The binder covered a largely helical surface of its target, a recombinase domain-containing protein from Flavobacteriaceae (possibly one domain of it). There a proline, a tyrosine, a methionine and an isoleucine offered nonpolar packing, alongside arginines, a serine and a glutamine.

Target sequence: MITETEQKQLKLLFNGHYTEDVLKILNDKNIRNRNGKPHSAPYIRMVFQGIRNNSDIEAAIWQLAEKKKQALAWKKLQKSKVFNNNTLR

Starting binder sequence: SDFEAELDAAPEEDLPRIFKNYLSNNPDADPDEAARIFARVVRRAEGGDASDAGINDSYITSVLDRYFQ

In silico complex, binder last:
Amino acid sequence: MITETEQKQLKLLFNGHYTEDVLKILNDKNIRNRNGKPHSAPYIRMVFQGIRNNSDIEAAIWQLAEKKKQALAWKKLQKSKVFNNNTLR
Amino acid sequence: SDFEAELDAAPEEDLPRIFKNYLSNNPDADPDEAARIFARVVRRAEGGDASDAGINDSYITSVLDRYFQ
Repeated sequence: MITETEQKQLKLLFNGHYTEDVLKILNDKNIRNRNGKPHSAPYIRMVFQGIRNNSDIEAAIWQLAEKKKQALAWKKLQKSKVFNNNTLR
Repeated sequence: SDFEAELDAAPEEDLPRIFKNYLSNNPDADPDEAARIFARVVRRAEGGDASDAGINDSYITSVLDRYFQ
């Protein structure tokens, strides 16, 4: 279950926008609800908010978090190369 | 029905607790249906269209975000 502290940190990392990205991860892994349909946006929200436990959805949320952190690290590295390296031309 | 009636009778501040307790006490209940019922009660309290067409995933998500952040 995602803790309240983790929810706060994840909200900052995702800038409040995660449901579509999480659903894409689940669909790419062919993870469905118990009726064989894609998980709903409200249910993904309920898992994030700690209302329900679901290990597959929680894993997808953490996978998205890792993806976002890697993108931020890449962006910081590119900015460092541009602004901290002397460009001779 | 008993769940919806309890929500309708309760003050707004109690709605998150009632919703979480229902889901905890009823592990076999469909969580999507429970969330729809919760949103329907909130929609009625707002004076809005509480029909199935008025209670879509976007509205349900907004209600969850309002009460559970």

All structures and effects on binding described here were computed by a predictive model, and none was measured in an experiment.

The 69-residue minibinder used three helices. Its helix 2 met target Met46, Ile51 and Arg52, helix 3 met target Ser40 and Tyr43, and helix 4 lay against target Pro42, Arg45, Met46 and Gln49. Every mutation was made in the binder, on the best design so far, called the current lead.

## Mutant 1: positions 20, 31, 32

Lysine 20 was changed to threonine, proline 31 to glutamate and aspartate 32 to valine. Lys20 had grazed target Gly50, Pro31 had rested on target Tyr43, and Asp32 had hydrogen-bonded to target Ser40. The mutant scored far below the starting design. No reliable complex was predicted. Valine cannot supply that side-chain hydrogen bond, but any of the mutations could have been responsible.

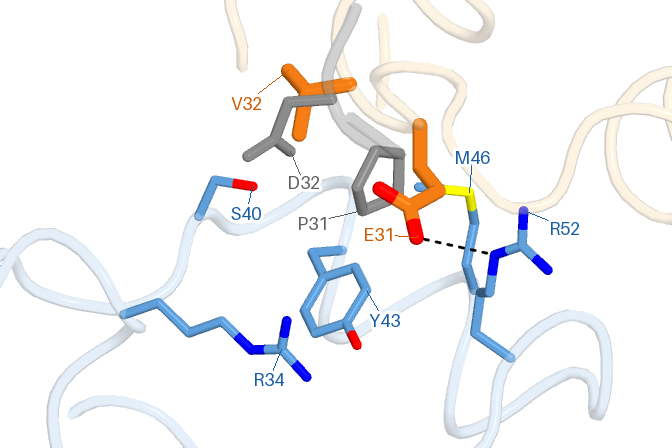
Proline 31 to glutamate and aspartate 32 to valine, old side chains gray and new orange, with target Ser40, Tyr43, Met46 and Arg52 in blue. Each close-up shows one of several predicted models, with close polar atoms joined by dashes; only those that persist from model to model count as bonds in the text.

## Mutant 2: position 31

Proline 31, on helix 3 against target Tyr43, was mutated to alanine. This was predicted to improve binding, and the mutant became the current lead. Ala31 kept that contact and added target Met46 and Arg52. Elsewhere, binder Asn26 gained a backbone hydrogen bond with target Arg52, and binder Ala35 reached target Met46. Removing the rigid ring probably let the helix settle closer.

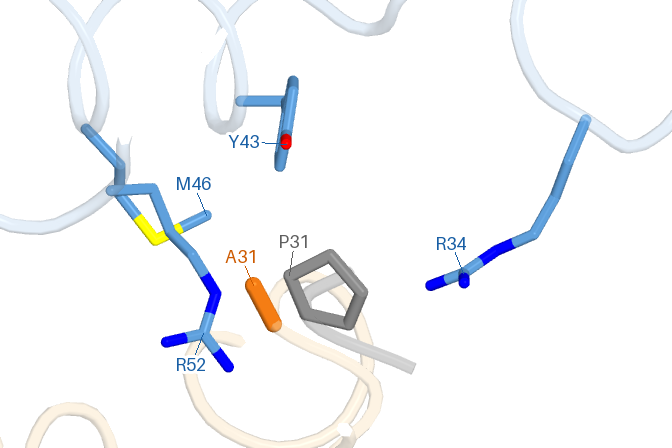
Proline 31 to alanine, with target Arg34, Tyr43, Met46 and Arg52.

## Mutant 3: positions 29, 61, 68

Alanine 29 went to glutamine, threonine 61 to tryptophan and phenylalanine 68 to methionine. Ala29 had made a backbone hydrogen bond with target Arg52, Thr61 had touched target Arg45, and Phe68 had covered target Gln49 and Ile51. Together they were predicted to impair binding severely. The binder's placement became uncertain, perhaps through crowding by tryptophan or loss of the Phe68 ring.

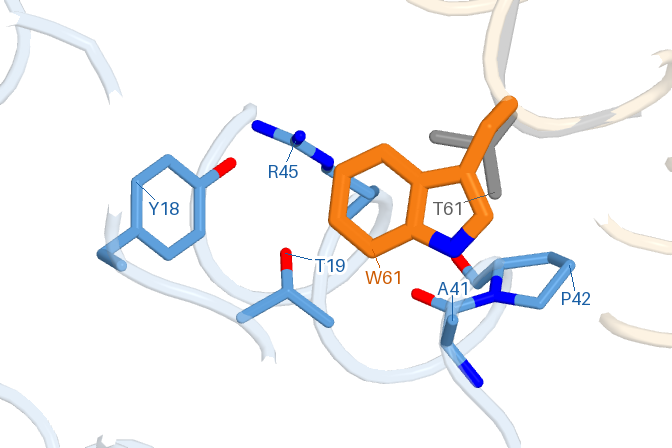
Threonine 61 to tryptophan, laid onto the earlier design's pose near target Ala41, Pro42 and Arg45.

## Mutant 4: positions 20, 27, 32

Lysine 20, proline 27 and aspartate 32 were each changed to asparagine. Lys20 had brushed target Gln49 and Gly50, Pro27 had skimmed target Arg52, and Asp32 had bonded to target Ser40. The result scored far below the current lead, with no dependable binding geometry. Asparagine can still hydrogen-bond, so the charge of Asp32 may have mattered, as may the loop stiffness supplied by Pro27.

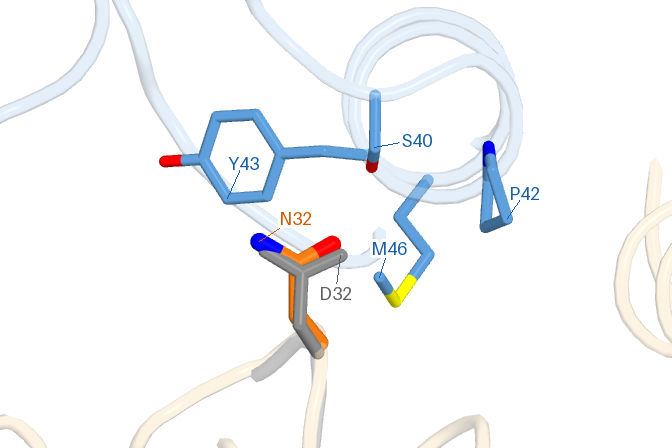
Aspartate 32 to asparagine, overlaid on the earlier pose with target Ser40, Pro42, Tyr43 and Met46.

## Mutant 5: positions 29, 30, 64

The mutations were alanine 29 to leucine, aspartate 30 to glutamate and leucine 64 to arginine. Ala29 had its backbone bond with target Arg52, Asp30 had just reached target Arg34, and Leu64 had sat against target Pro42 and Met46. Predicted binding was greatly impaired, and no convincing complex emerged. Arg64 was a plausible cause, bringing positive charge to a nonpolar patch beside target Arg45.

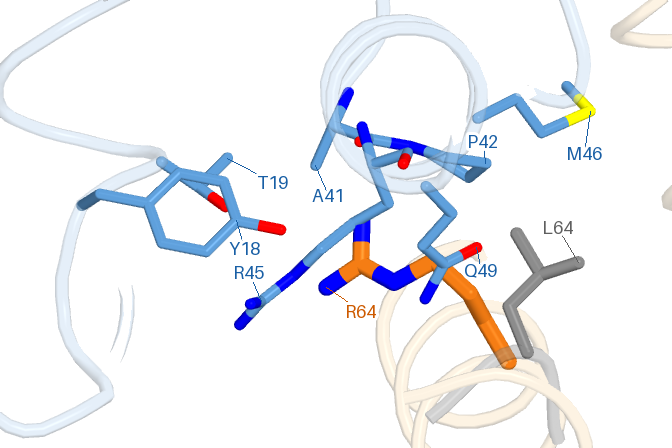
Leucine 64 to arginine, overlaid on the earlier pose near target Pro42, Arg45, Met46 and Gln49.

## Mutant 6: position 57

Aspartate 57, on helix 4 against target Pro42, was changed to leucine. The mutant scored below the current lead. Leu57 touched the same proline, so the contacts did not explain the decline.

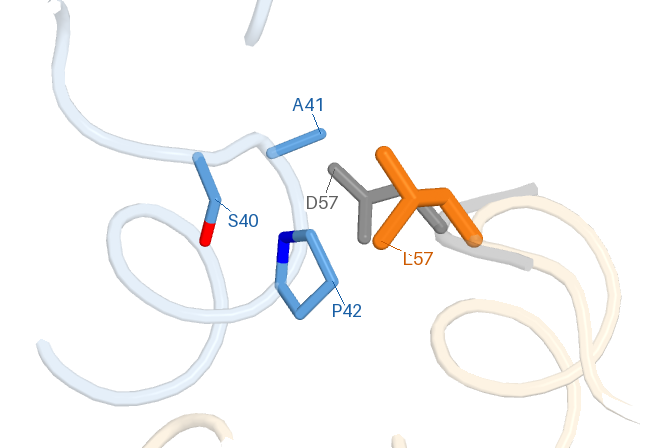
Aspartate 57 to leucine, with target Ser40, Ala41 and Pro42.

## Mutant 7: position 57

Aspartate 57, the neighbor of target Pro42, was next changed to threonine. This was predicted to impair binding, although the proline contact survived. Since a nonpolar and a small polar replacement both fell short, the carboxylate may have helped, perhaps by stabilizing the beginning of helix 4 or complementing the target's positive charge.

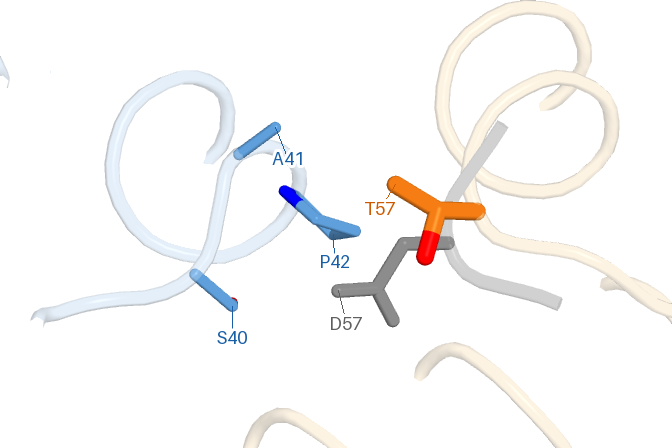
Aspartate 57 to threonine, with target Ser40, Ala41 and Pro42.

## Mutant 8: positions 31, 59, 61

Alanine 31 went to aspartate, tyrosine 59 to phenylalanine and threonine 61 to aspartate. Ala31 had nestled among target Tyr43, Met46 and Arg52, Tyr59 had lacked a steady target contact, and Thr61 had leaned on target Arg45. This combination scored far below the current lead and could not be placed reliably. Burying a charge at position 31 may have been costly, though it was not tested alone.

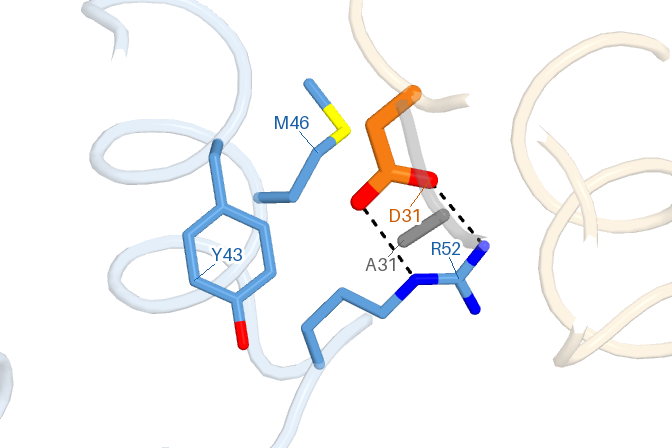
Alanine 31 to aspartate, with target Tyr43, Met46 and Arg52.

## Mutant 9: positions 20, 31, 61

Lysine 20 was changed to arginine, alanine 31 to serine and threonine 61 to aspartate. Lys20 had grazed target Gln49 and Gly50, Ala31 had met target Tyr43, Met46 and Arg52, and Thr61 had touched target Arg45. The set was predicted to improve binding, and all three mutations were carried forward.

Arg20 lay against target Ile51. Ser31 still packed with target Tyr43 and Met46 and now hydrogen-bonded to target Arg52. Asp61 contacted target Ala41 and Pro42 and formed a salt bridge and a backbone hydrogen bond with target Arg45. Binder Leu64 also reached that arginine, while binder Gln69 lost its backbone bond with target Lys11. No mutation could be credited individually, but Asp61 was evidently tolerable here, which pointed toward Asp31 as the trouble in mutant 8.

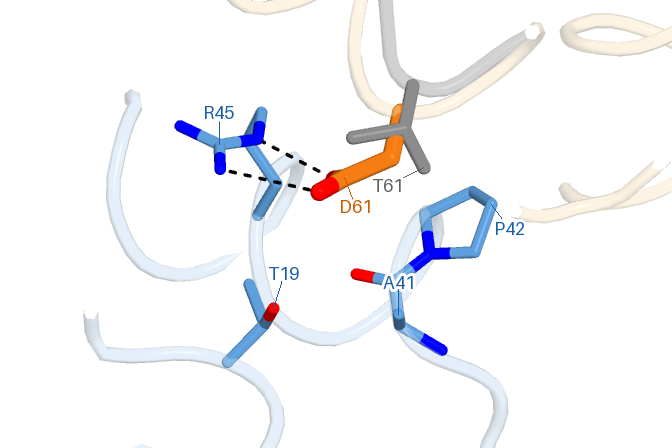
Threonine 61 to aspartate, with target Thr19, Ala41, Pro42 and Arg45.

## Mutant 10: position 31

Serine 31, which touched target Tyr43 and Met46 and bonded to target Arg52, was returned to proline. The mutant scored far below the current lead. Pro31 kept the packing but lost the hydrogen bond, and a restored bond between binder Gln69 and target Lys11 did not compensate. As mutant 2 had suggested, proline seemed poorly suited to engaging the arginine.

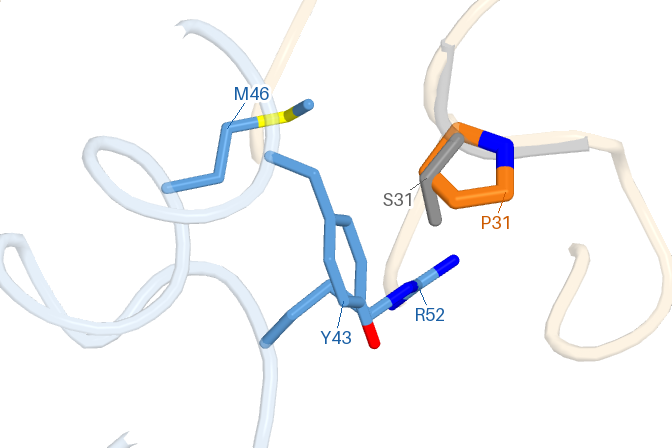
Serine 31 to proline, with target Tyr43, Met46 and Arg52.

## Mutant 11: positions 8, 35, 46

In the binder, aspartate 8 went to alanine, alanine 35 to valine and glutamate 46 to glutamine. Only Ala35 had made a steady contact, with target Met46. The changes were predicted to impair binding heavily, leaving no trustworthy arrangement. Branched valine may have crowded the methionine, although removing two negative charges could also have mattered.

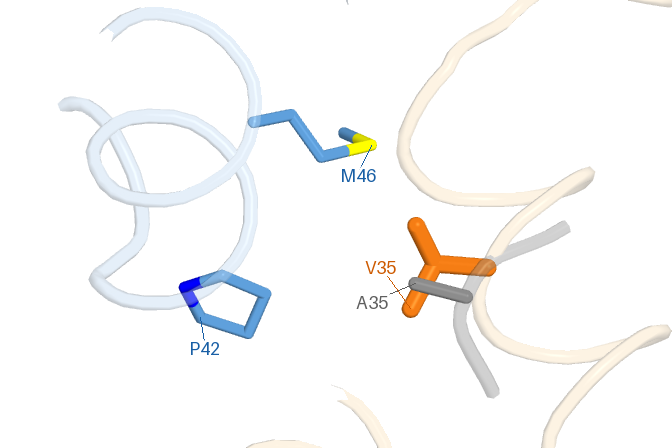
Alanine 35 to valine, with target Pro42 and Met46.

## Mutant 12: position 23

Leucine 23, on helix 2, was mutated to phenylalanine. It had engaged target Arg52 through packing and a backbone hydrogen bond. This mutant scored above the current lead and replaced it. Phe23 gave up that bond but spanned target Met46, Ile51 and Arg52, while binder Pro27 gained a backbone bond with the arginine. The broader ring probably covered nonpolar surface beyond leucine's reach.

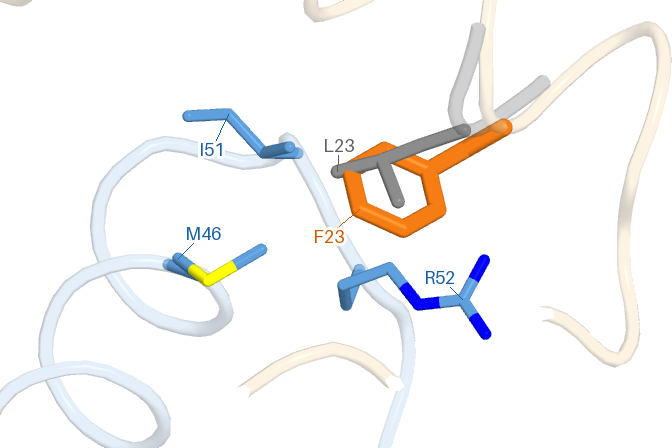
Leucine 23 to phenylalanine, with target Met46, Ile51 and Arg52.

## Mutant 13: position 23

Phenylalanine 23, lying across target Met46, Ile51 and Arg52, was changed to tyrosine. The added hydroxyl was predicted to impair binding severely, and the complex became uncertain. A likely reason was that this site offered the polar group neither room nor a bonding partner.

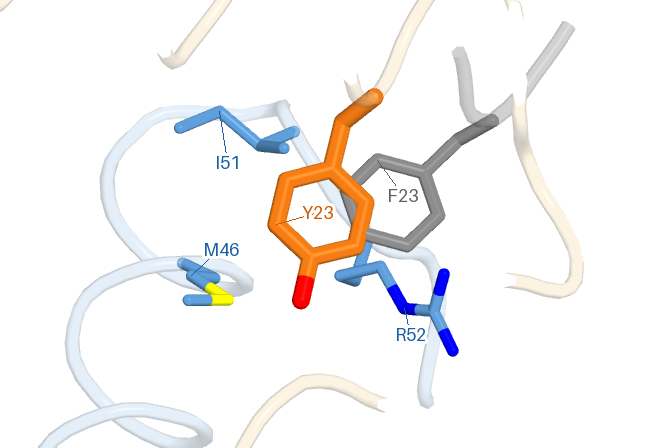
Phenylalanine 23 to tyrosine, with target Met46, Ile51 and Arg52.

## Mutant 14: positions 30, 31, 32

Aspartate 30 went to alanine, serine 31 to histidine and aspartate 32 to isoleucine. Asp30 had brushed target Arg34, Ser31 had fitted among target Tyr43, Met46 and Arg52, and Asp32 had bonded to target Ser40. The mutant scored far below the current lead, without a credible placement. Histidine's bulk and the lost polar contacts were both possible causes.

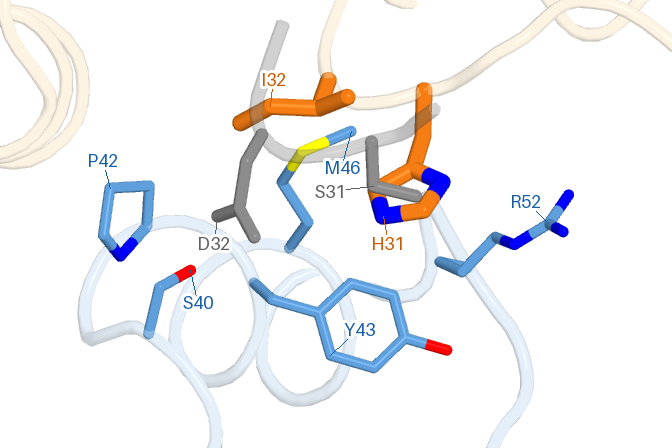
Serine 31 to histidine and aspartate 32 to isoleucine, with target Ser40, Tyr43, Met46 and Arg52.

## Mutant 15: position 61

Aspartate 61, which touched target Ala41 and was salt-bridged to target Arg45, was changed to tyrosine. Predicted binding was sharply impaired. Tyr61 rested against target Ala41, Pro42 and Arg45 but made neither the salt bridge nor the backbone hydrogen bond. Among other shifts, binder Arg20 left target Ile51 and binder Asp57 left target Pro42. Packing apparently could not replace the charge pairing.

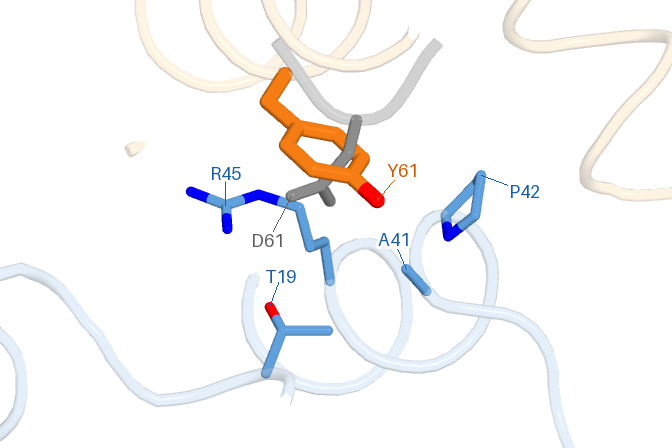
Aspartate 61 to tyrosine, with target Thr19, Ala41, Pro42 and Arg45.

## Mutant 16: position 68

Phenylalanine 68, in the binder's tail, was mutated to tryptophan. It had covered target Gln49 and Ile51, with a backbone hydrogen bond to the glutamine. The mutant scored far below the current lead. Trp68 kept those interactions and binder Arg20 gained a bond to the backbone of target Gly50, so the contacts left the drop unexplained.

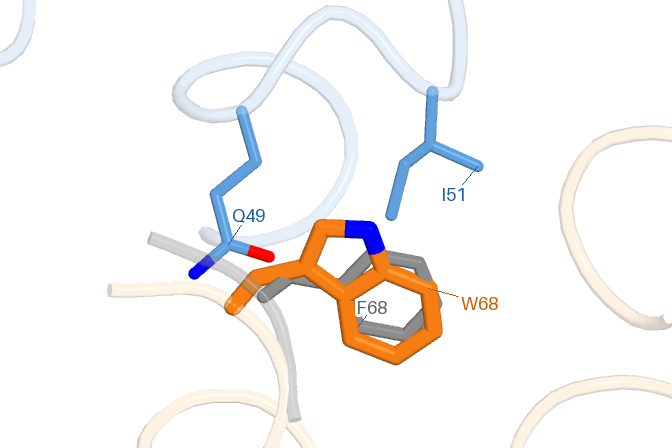
Phenylalanine 68 to tryptophan, with target Gln49 and Ile51.

## What the predictions favored

The best design was mutant 12, which scored far above the start and had a confidently predicted interface. It carried lysine 20 to arginine, leucine 23 to phenylalanine, proline 31 to serine and threonine 61 to aspartate.

Final binder sequence: SDFEAELDAAPEEDLPRIFRNYFSNNPDADSDEAARIFARVVRRAEGGDASDAGINDSYIDSVLDRYFQ

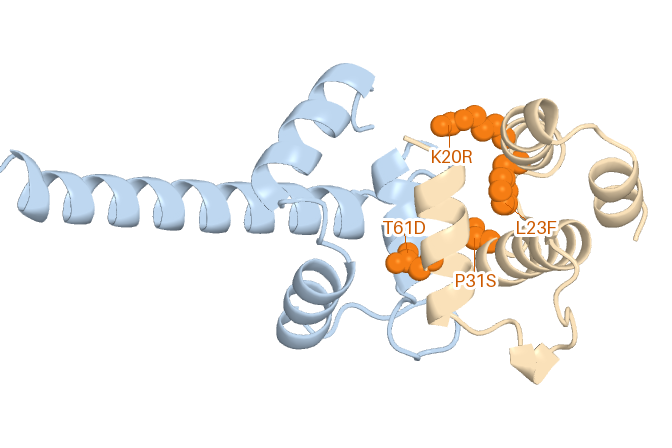
The final complex, target pale blue and binder pale orange, with side chains that differ from the start as orange spheres.

The predictions favored a nonpolar center, with binder Phe19, Phe23, Ile60, Leu64 and Phe68 covering target Pro42, Met46 and Ile51, and binder Arg20 also resting on the isoleucine. Position 31 did best with a small residue, alanine or serine, able to approach target Arg52, which the binder's loop also held through backbone bonds at positions 27 and 29. Acidic binder residues completed the interface: Asp61 and Asp65 paired with target Arg45, Asp32 bonded to target Ser40, and Asp57 sat beside target Pro42.

Single mutations argued against tyrosine at binder position 23 or 61, proline at 31, leucine or threonine at 57, and tryptophan at 68. Combined mutations warned, less directly, against replacing Asp32, enlarging Ala35, placing bulk or charge at 31, and putting arginine at 64.